Interviewer: What surface of the target does the binder cover?

Designer: Mainly one helix and the neighbouring strands of a muconolactone isomerase domain-containing protein from Actinomycetes. The helix offers small hydrophobic side chains flanked by charged ones. All structures and binding effects here come from computation, not measurement.

Interviewer: The target sequence is MEYLVDMRTTVPEGTTDDEVADMRRREAVRAAELVEQGNLLRLWRPPLAPGEWRTWGLFRADDADQLETVLASMPLRAWRTEDVTPLTPHPSDPGQPPR

The starting antibody Fv is VH: DVQLQESGPSLVKPSQTLSLTCSVTGDSITNFFLSWIRKFPGNRLEYMGYVDALGEAQYNPSLKSRISITRDTSKNQYYLDLNSVTTEDTATYYCANFLFSYWGQGTLVTVSA VL: DIVLTQSPATLSVTPGNSVSLSCRASQSDGIFIHWYQQKSHESPRLLIKFDSKRVSGIPSRFSGSGSGTDFTLSINSVETEDFGMYFCQQFDFGLNTFGGGTKLEIK

The predicted pose of the binder on its target:
Amino acid sequence: MEYLVDMRTTVPEGTTDDEVADMRRREAVRAAELVEQGNLLRLWRPPLAPGEWRTWGLFRADDADQLETVLASMPLRAWRTEDVTPLTPHPSDPGQPPR
Amino acid sequence: DVQLQESGPSLVKPSQTLSLTCSVTGDSITNFFLSWIRKFPGNRLEYMGYVDALGEAQYNPSLKSRISITRDTSKNQYYLDLNSVTTEDTATYYCANFLFSYWGQGTLVTVSA
Amino acid sequence: DIVLTQSPATLSVTPGNSVSLSCRASQSDGIFIHWYQQKSHESPRLLIKFDSKRVSGIPSRFSGSGSGTDFTLSINSVETEDFGMYFCQQFDFGLNTFGGGTKLEIK
């Protein structure tokens, strides 16, 4: 099942630039692992206000419980709030396999 | 247990299109990325490009617009087309997954008159 | 474009000795280094991912280290099965680049 996840990151007050860089690096490693595992399909940056750190992700998981496990495994989860929207195929989707 | 295998002609004439297939067994390709890599005589590796889980491709700029990477999820296959080949395109061609932990066996393609 | 420079081009070693293979990147921004072994007539085999993470099933005598622009693959107590080509690769979510390789051969 596919999920659109709106991920909003807020860096805790007092976090150093080096700590942010380390977190970004660890997040990139985990994201790459999730792509290889088939759980992460796409990432986008939506329109952003200045200084905003927000990402839209297209995830795939067996169910909502597996999705929670996937999201909890990501390092930025500690700084993040997430809004999850489950998706179902649309009959007019040009990417949908033939019936 | 995922396996990748390249197939196609071993000899292509200059100016023709080189066309290769990567067949995947052990899992559906719907959720995965696939990369094409080639190894020239002299052991130089070149990353050619990839196709993503939505079927969209990205290419090495050095190959300009003569490369096409596509897939067919119903056949569980990926395809490489390289147009207007020259003898400099003689190489062993590989397909590999996103983290390059699985590689096909490779197929040697010789471009020769 | 990121250029990866591997050195030495050829490294001769007696089995049982330890070696270090160098990979230098022209830029440090946001890159990861993967390391591969390729023996004659075989596909590349991933040894180390993300600079230092050994792949499951790879012997512990292989290790990766480094940061910024300077990266190293270390092989403790080289075995006869270790001879062949070694490549580093810059990995990111975009363009990937391979180094020119180091040939590890018996002394």

How do we name residues?

Designer: Numbering is sequential along each chain. HC and LC mark the binder's heavy and light chains, and unmarked residues are the target's. Each mutant is compared with the parent sequence, the best design so far.

Interviewer: What verdict would you give LC F32V + LC F50I?

Designer: Very unfavourable; predicted binding drops sharply. In the parent sequence, LC F32 in CDR-L1 rests against R25, A28 and V29, and LC F50 in CDR-L2 covers V29 and A32. Shorter, branched side chains may not span this patch, but the mutant has no reliable modelled pose.

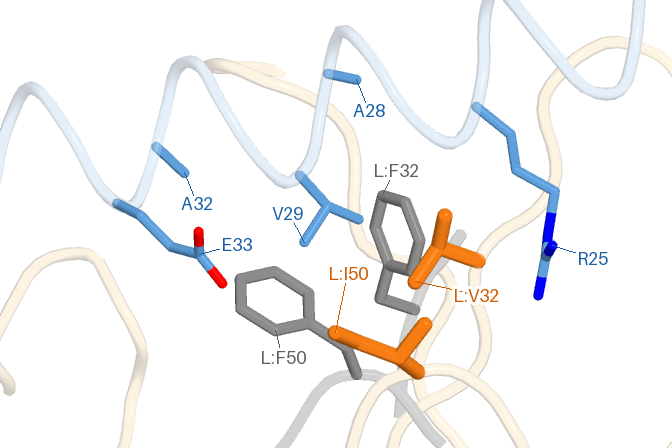
LC F32V + LC F50I near target R25, V29 and A32, with old side chains gray, new ones orange and target residues blue. Only one of the repeated predictions is pictured each time, with dashes for its possible hydrogen bonds; the description keeps to bonds found in a majority of the models.

Interviewer: What is the expected affinity change for HC D52Q + LC F32Q?

Designer: A large predicted decrease, with no dependable pose. HC D52 in CDR-H2 only grazes R42, so I suspect the polar glutamine replacing LC F32 over A28 and V29.

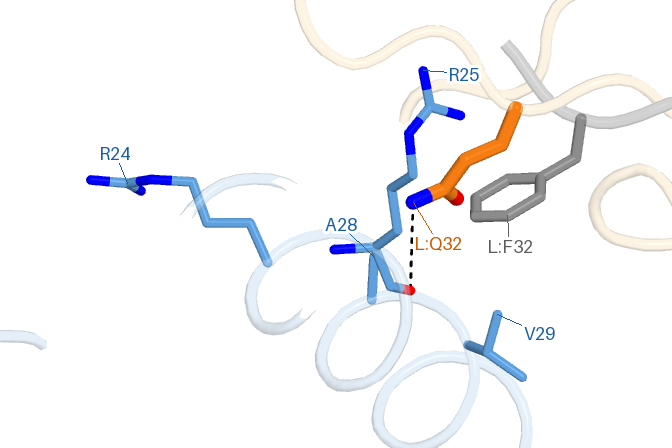
LC F32Q beside target R25, A28 and V29.

Interviewer: Suppose I claim HC L54T + LC D51G binds better. Do you agree?

Designer: I disagree; it is predicted to bind far worse. It gives up the CDR-H2 leucine lying against R42 and the CDR-L2 salt bridge to R25. Either could matter, and the new pose is too uncertain to say which.

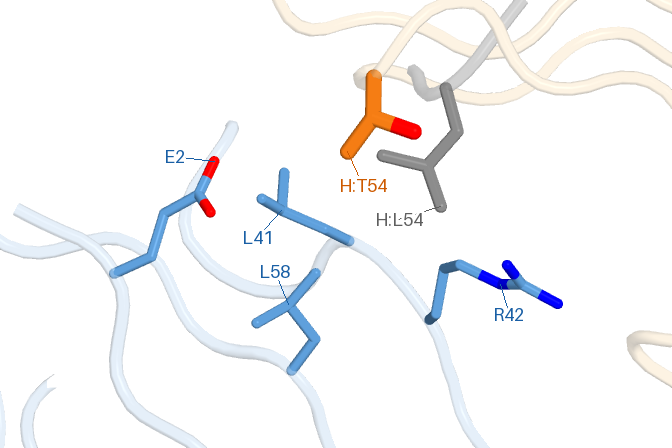
HC L54T beside target L41 and R42.

Interviewer: HC N31Y + HC F32R: keep, cut or indifferent?

Designer: Keep; predicted binding improves, and this becomes the parent sequence. In CDR-H1, asparagine hydrogen-bonds to R60, whereas tyrosine lies against both R60 and L41. Arginine trades phenylalanine's contact with G38 for a hydrogen bond to the Q37 backbone. Carbonyls at a helix end suit a positive donor, though either mutation could supply the gain.

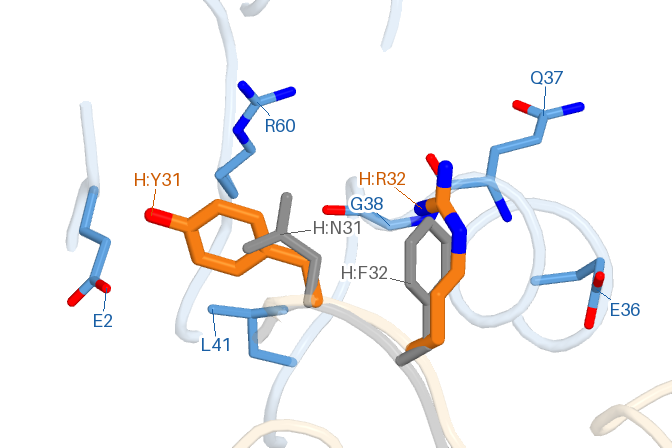
HC N31Y + HC F32R near target Q37, G38, L41 and R60.

Interviewer: Would HC L54R + LC F50M strengthen the grip?

Designer: No, the modelled grip weakens greatly. Arginine adds a salt bridge to E2, but the one between HC E56 and R42 disappears. Methionine keeps V29 and loses A32, perhaps because it lacks the ring's broad face.

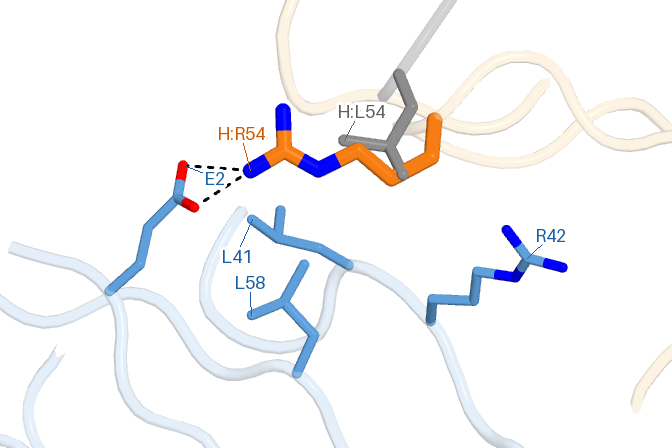
HC L54R among target E2, R42 and L58.

Interviewer: Verdict on HC Y31M + LC I31S?

Designer: Strongly detrimental, as computed. Methionine retains R60 but misses L41. Serine in CDR-L1 lacks the backbone hydrogen bond that isoleucine makes to R25, although LC G30 picks one up. The contacts don't readily explain so large a drop.

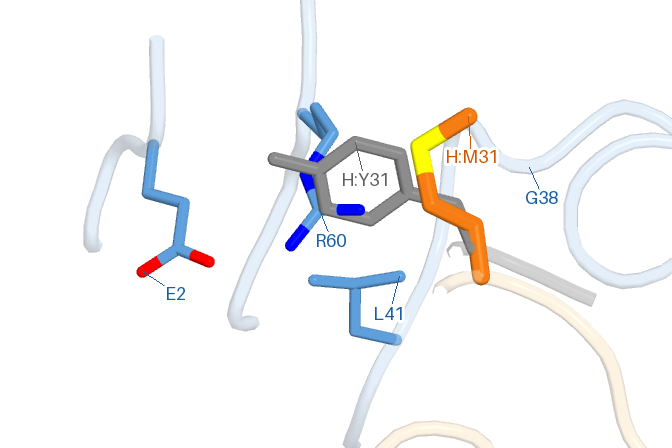
HC Y31M near target L41 and R60.

Interviewer: How would you judge HC N97F + LC F32Y?

Designer: Very unfavourable; expected binding falls steeply. HC N97 in CDR-H3 hydrogen-bonds to E36, which phenylalanine cannot do. Tyrosine gains a bond to the R25 backbone and leaves A28. New salt bridges elsewhere don't rescue the mutant, so the lost asparagine may matter.

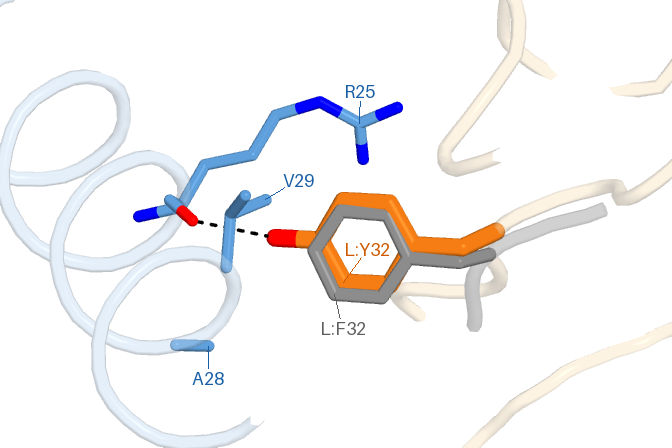
LC F32Y beside target R25, A28 and V29.

Interviewer: What affinity change do you expect from HC Y31L + HC D52N?

Designer: None to speak of is predicted, so the parent sequence stays. Leucine keeps R60 without L41, and asparagine skims R42 as aspartate does. HC F98 and HC L99 lose their backbone bonds to E36, apparently at little net cost.

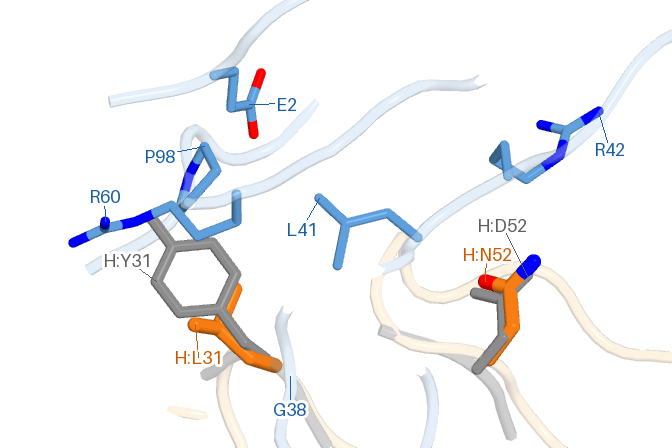
HC Y31L + HC D52N near target L41, R42 and R60.

Interviewer: I propose that HC L99V + LC F50V + LC F93L is a better binder. Agree?

Designer: Disagree; modelled binding is much worse. The CDR-H3 valine still touches A32 and E36 but loses the backbone bond. The CDR-L3 leucine keeps A31 and A32, while LC V50 no longer reaches A32. Shrinking three side chains around one alanine plausibly loosens the fit.

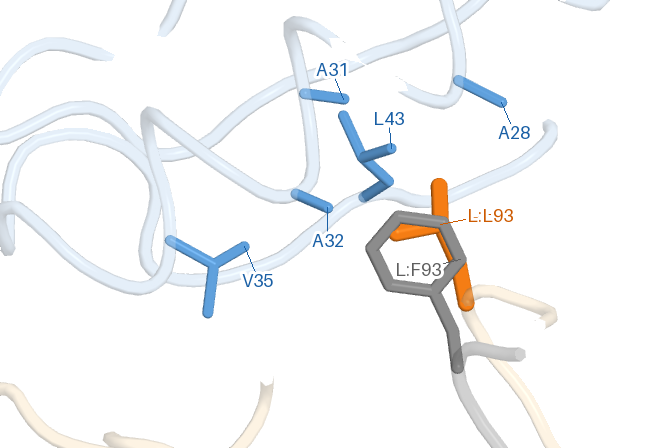
LC F93L near target A31 and A32.

Interviewer: Your call on HC Y31N + HC F98L?

Designer: Cut; predicted binding worsens greatly, and no convincing pose emerges. This undoes the tyrosine against L41 and R60 and removes a CDR-H3 ring from A32 and V35. The starting design holds a pose with HC N31, which casts suspicion on losing the ring.

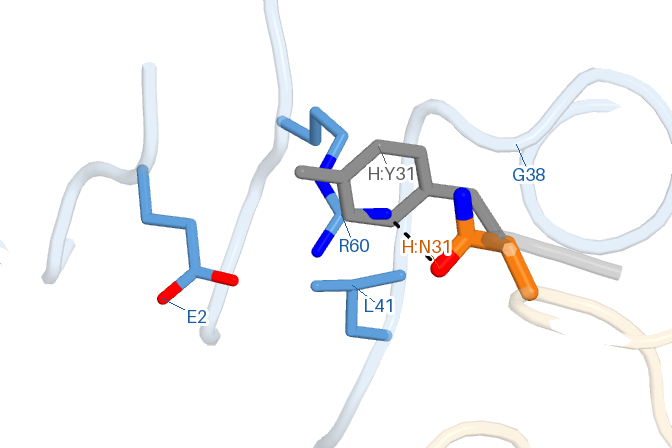
HC Y31N near target L41 and R60.

Interviewer: Does HC F33W + HC N97Q tighten the hold?

Designer: No, the computed hold weakens. Tryptophan in CDR-H1 touches V35 just as phenylalanine does, adding no partner. Glutamine loses the hydrogen bond to E36, suggesting that asparagine's length matters as well as its amide.

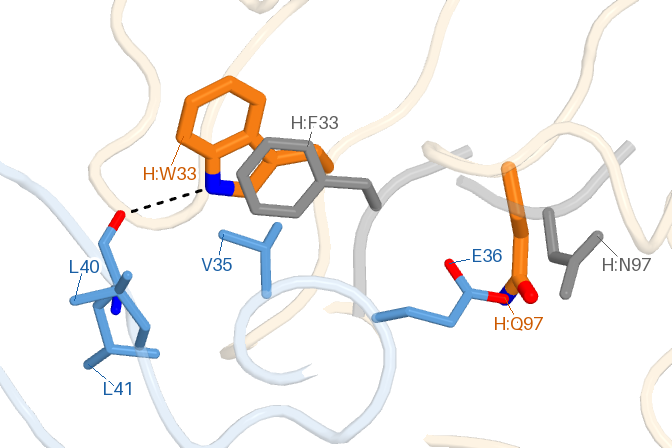
HC F33W + HC N97Q near target V35 and E36.

Interviewer: And the verdict on HC L54W + LC F32N?

Designer: Heavily detrimental in the prediction. Tryptophan keeps leucine's contacts with R42 and L58, but asparagine hardly reaches R25, A28 or V29. A small polar group probably covers that patch poorly, though the tryptophan may contribute too.

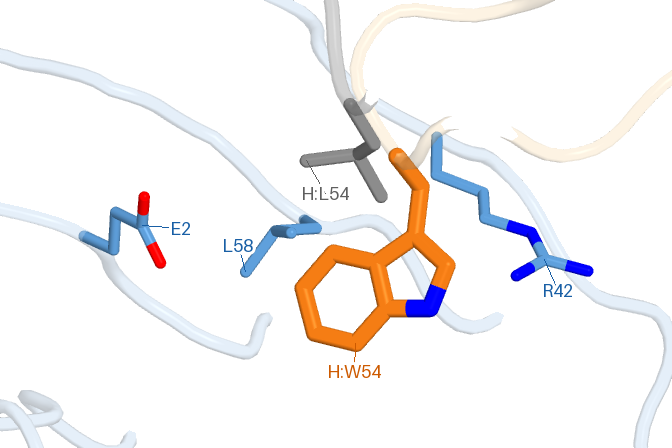
HC L54W beside target R42 and L58.

Interviewer: How do you rate LC F32L + LC S52N?

Designer: Neutral; predicted binding is flat, and neither is carried forward. Leucine loses A28 but holds R25 and V29, so a ring seems unnecessary here. LC position 52, in CDR-L2, makes no lasting contact either way.

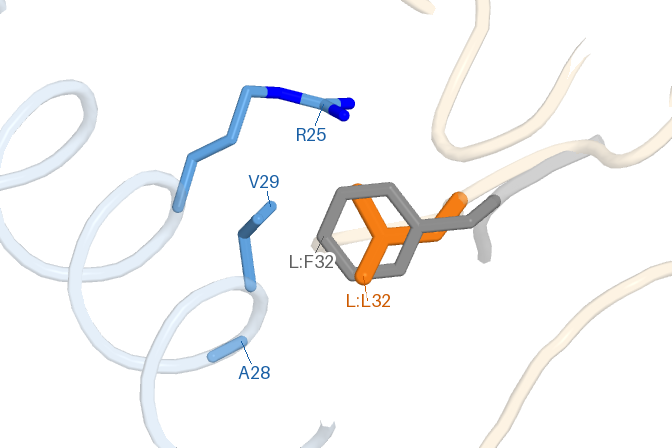
LC F32L beside target R25, A28 and V29.

Interviewer: What is the expected change for HC Y31L + LC F93Y?

Designer: A large computed decrease. Leucine here keeps both L41 and R60. Tyrosine hydrogen-bonds to the backbone of A28 and A32 but loses the ring's contact with A31. Since HC Y31L is tolerated in an earlier pair, I suspect the hydroxyl fits badly against the helix.

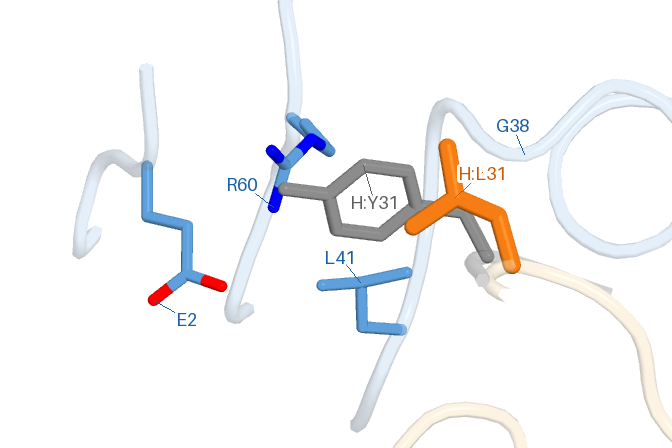
HC Y31L near target L41 and R60.

Interviewer: Say I claim HC R32K + LC F32L + LC F50A binds better.

Designer: I disagree; it is expected to bind far worse. Lysine bonds to the backbone of E36 instead of Q37. Leucine touches A28 and V29, missing R25, and alanine scarcely meets V29. Every mutant replacing LC F50 fares badly, though none changes it alone.

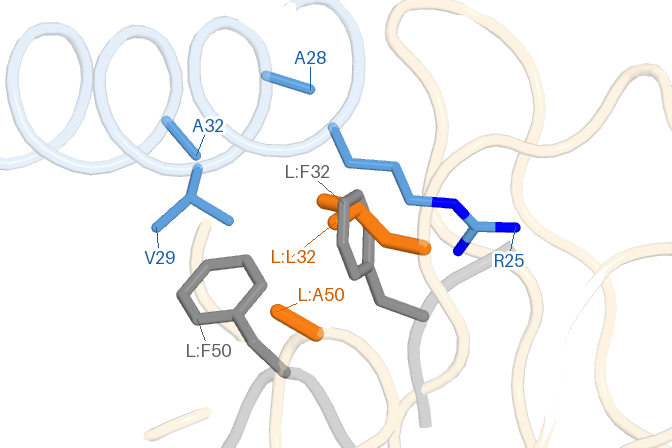
LC F32L + LC F50A near target R25, V29 and A32.

Interviewer: Keep or cut LC G30L + LC F32L + LC L95I?

Designer: Keep; modelled binding improves, giving a new parent sequence. In CDR-L1, glycine only brushes R25, whereas LC L30 settles against R25 and A28. LC L32 holds R25 and V29, and LC position 95 in CDR-L3 stays clear of the target. The added hydrophobic surface at LC position 30 is a likely cause, but it isn't isolated.

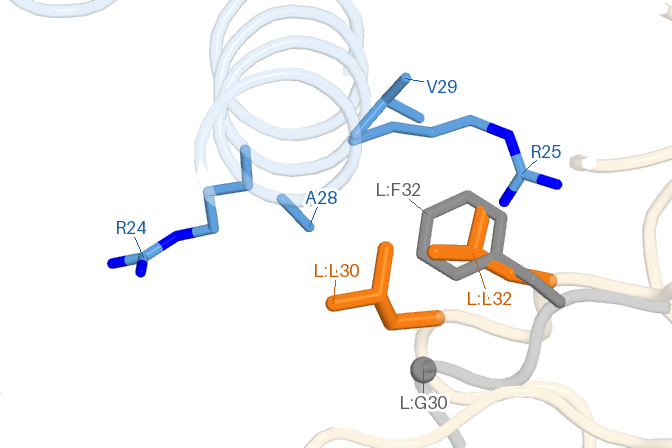
LC G30L + LC F32L near target R25, A28 and V29.

Interviewer: Would HC F33Q + HC D52S strengthen the grip?

Designer: Yes, predicted binding strengthens, and both are retained. Glutamine largely withdraws from V35, and serine gives up the salt bridge that HC D52 makes with R42 in the current parent sequence. HC F98 gains contact with E36. Smaller side chains may let the loops settle, but the contacts alone don't explain the gain.

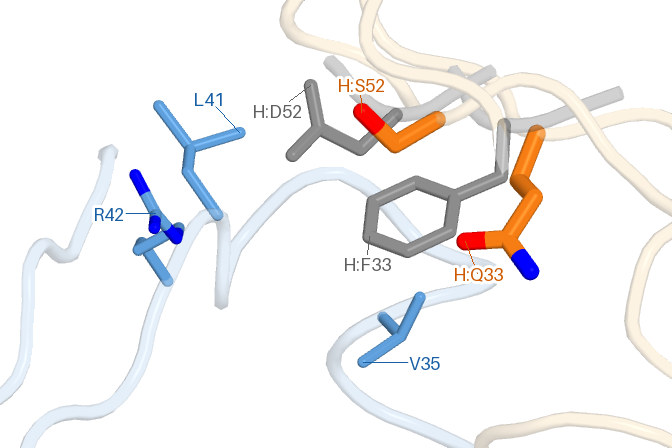
HC F33Q + HC D52S near target V35 and R42.

Interviewer: Which design is best overall?

Designer: That one, with a confidently modelled interface and far better predicted binding than the start. It carries HC N31Y + HC F32R + HC F33Q + HC D52S + LC G30L + LC F32L + LC L95I.

Its sequence is VH: DVQLQESGPSLVKPSQTLSLTCSVTGDSITYRQLSWIRKFPGNRLEYMGYVSALGEAQYNPSLKSRISITRDTSKNQYYLDLNSVTTEDTATYYCANFLFSYWGQGTLVTVSA VL: DIVLTQSPATLSVTPGNSVSLSCRASQSDLILIHWYQQKSHESPRLLIKFDSKRVSGIPSRFSGSGSGTDFTLSINSVETEDFGMYFCQQFDFGINTFGGGTKLEIK

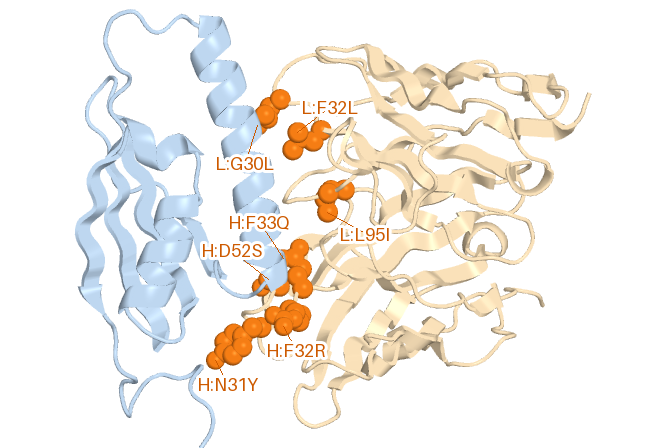
The final complex, with the target pale blue, the binder pale orange and side chains that differ from the start as orange spheres.

Interviewer: So what does this target want from a binder?

Designer: The predictions favor hydrophobic cover along the helix: phenylalanines at LC 50, LC 91, LC 93 and HC 98 around A32, with HC L99 alongside, and leucines at LC 30 and LC 32 against R25. E36 takes hydrogen bonds from HC N97 and the CDR-H3 backbone, and the Q37 backbone takes one from HC R32. On the strands, they favor tyrosine at HC 31 against R60, with leucine apparently tolerated, plus HC L54 and the acidic HC E56 at R42.

They argue against shrinking the rings around A32, putting polar groups at LC 32 or LC 93, or replacing HC N97, and extra hydrogen bonds or salt bridges are no guarantee of a gain. Because the mutations come in groups, each single-position preference remains an inference.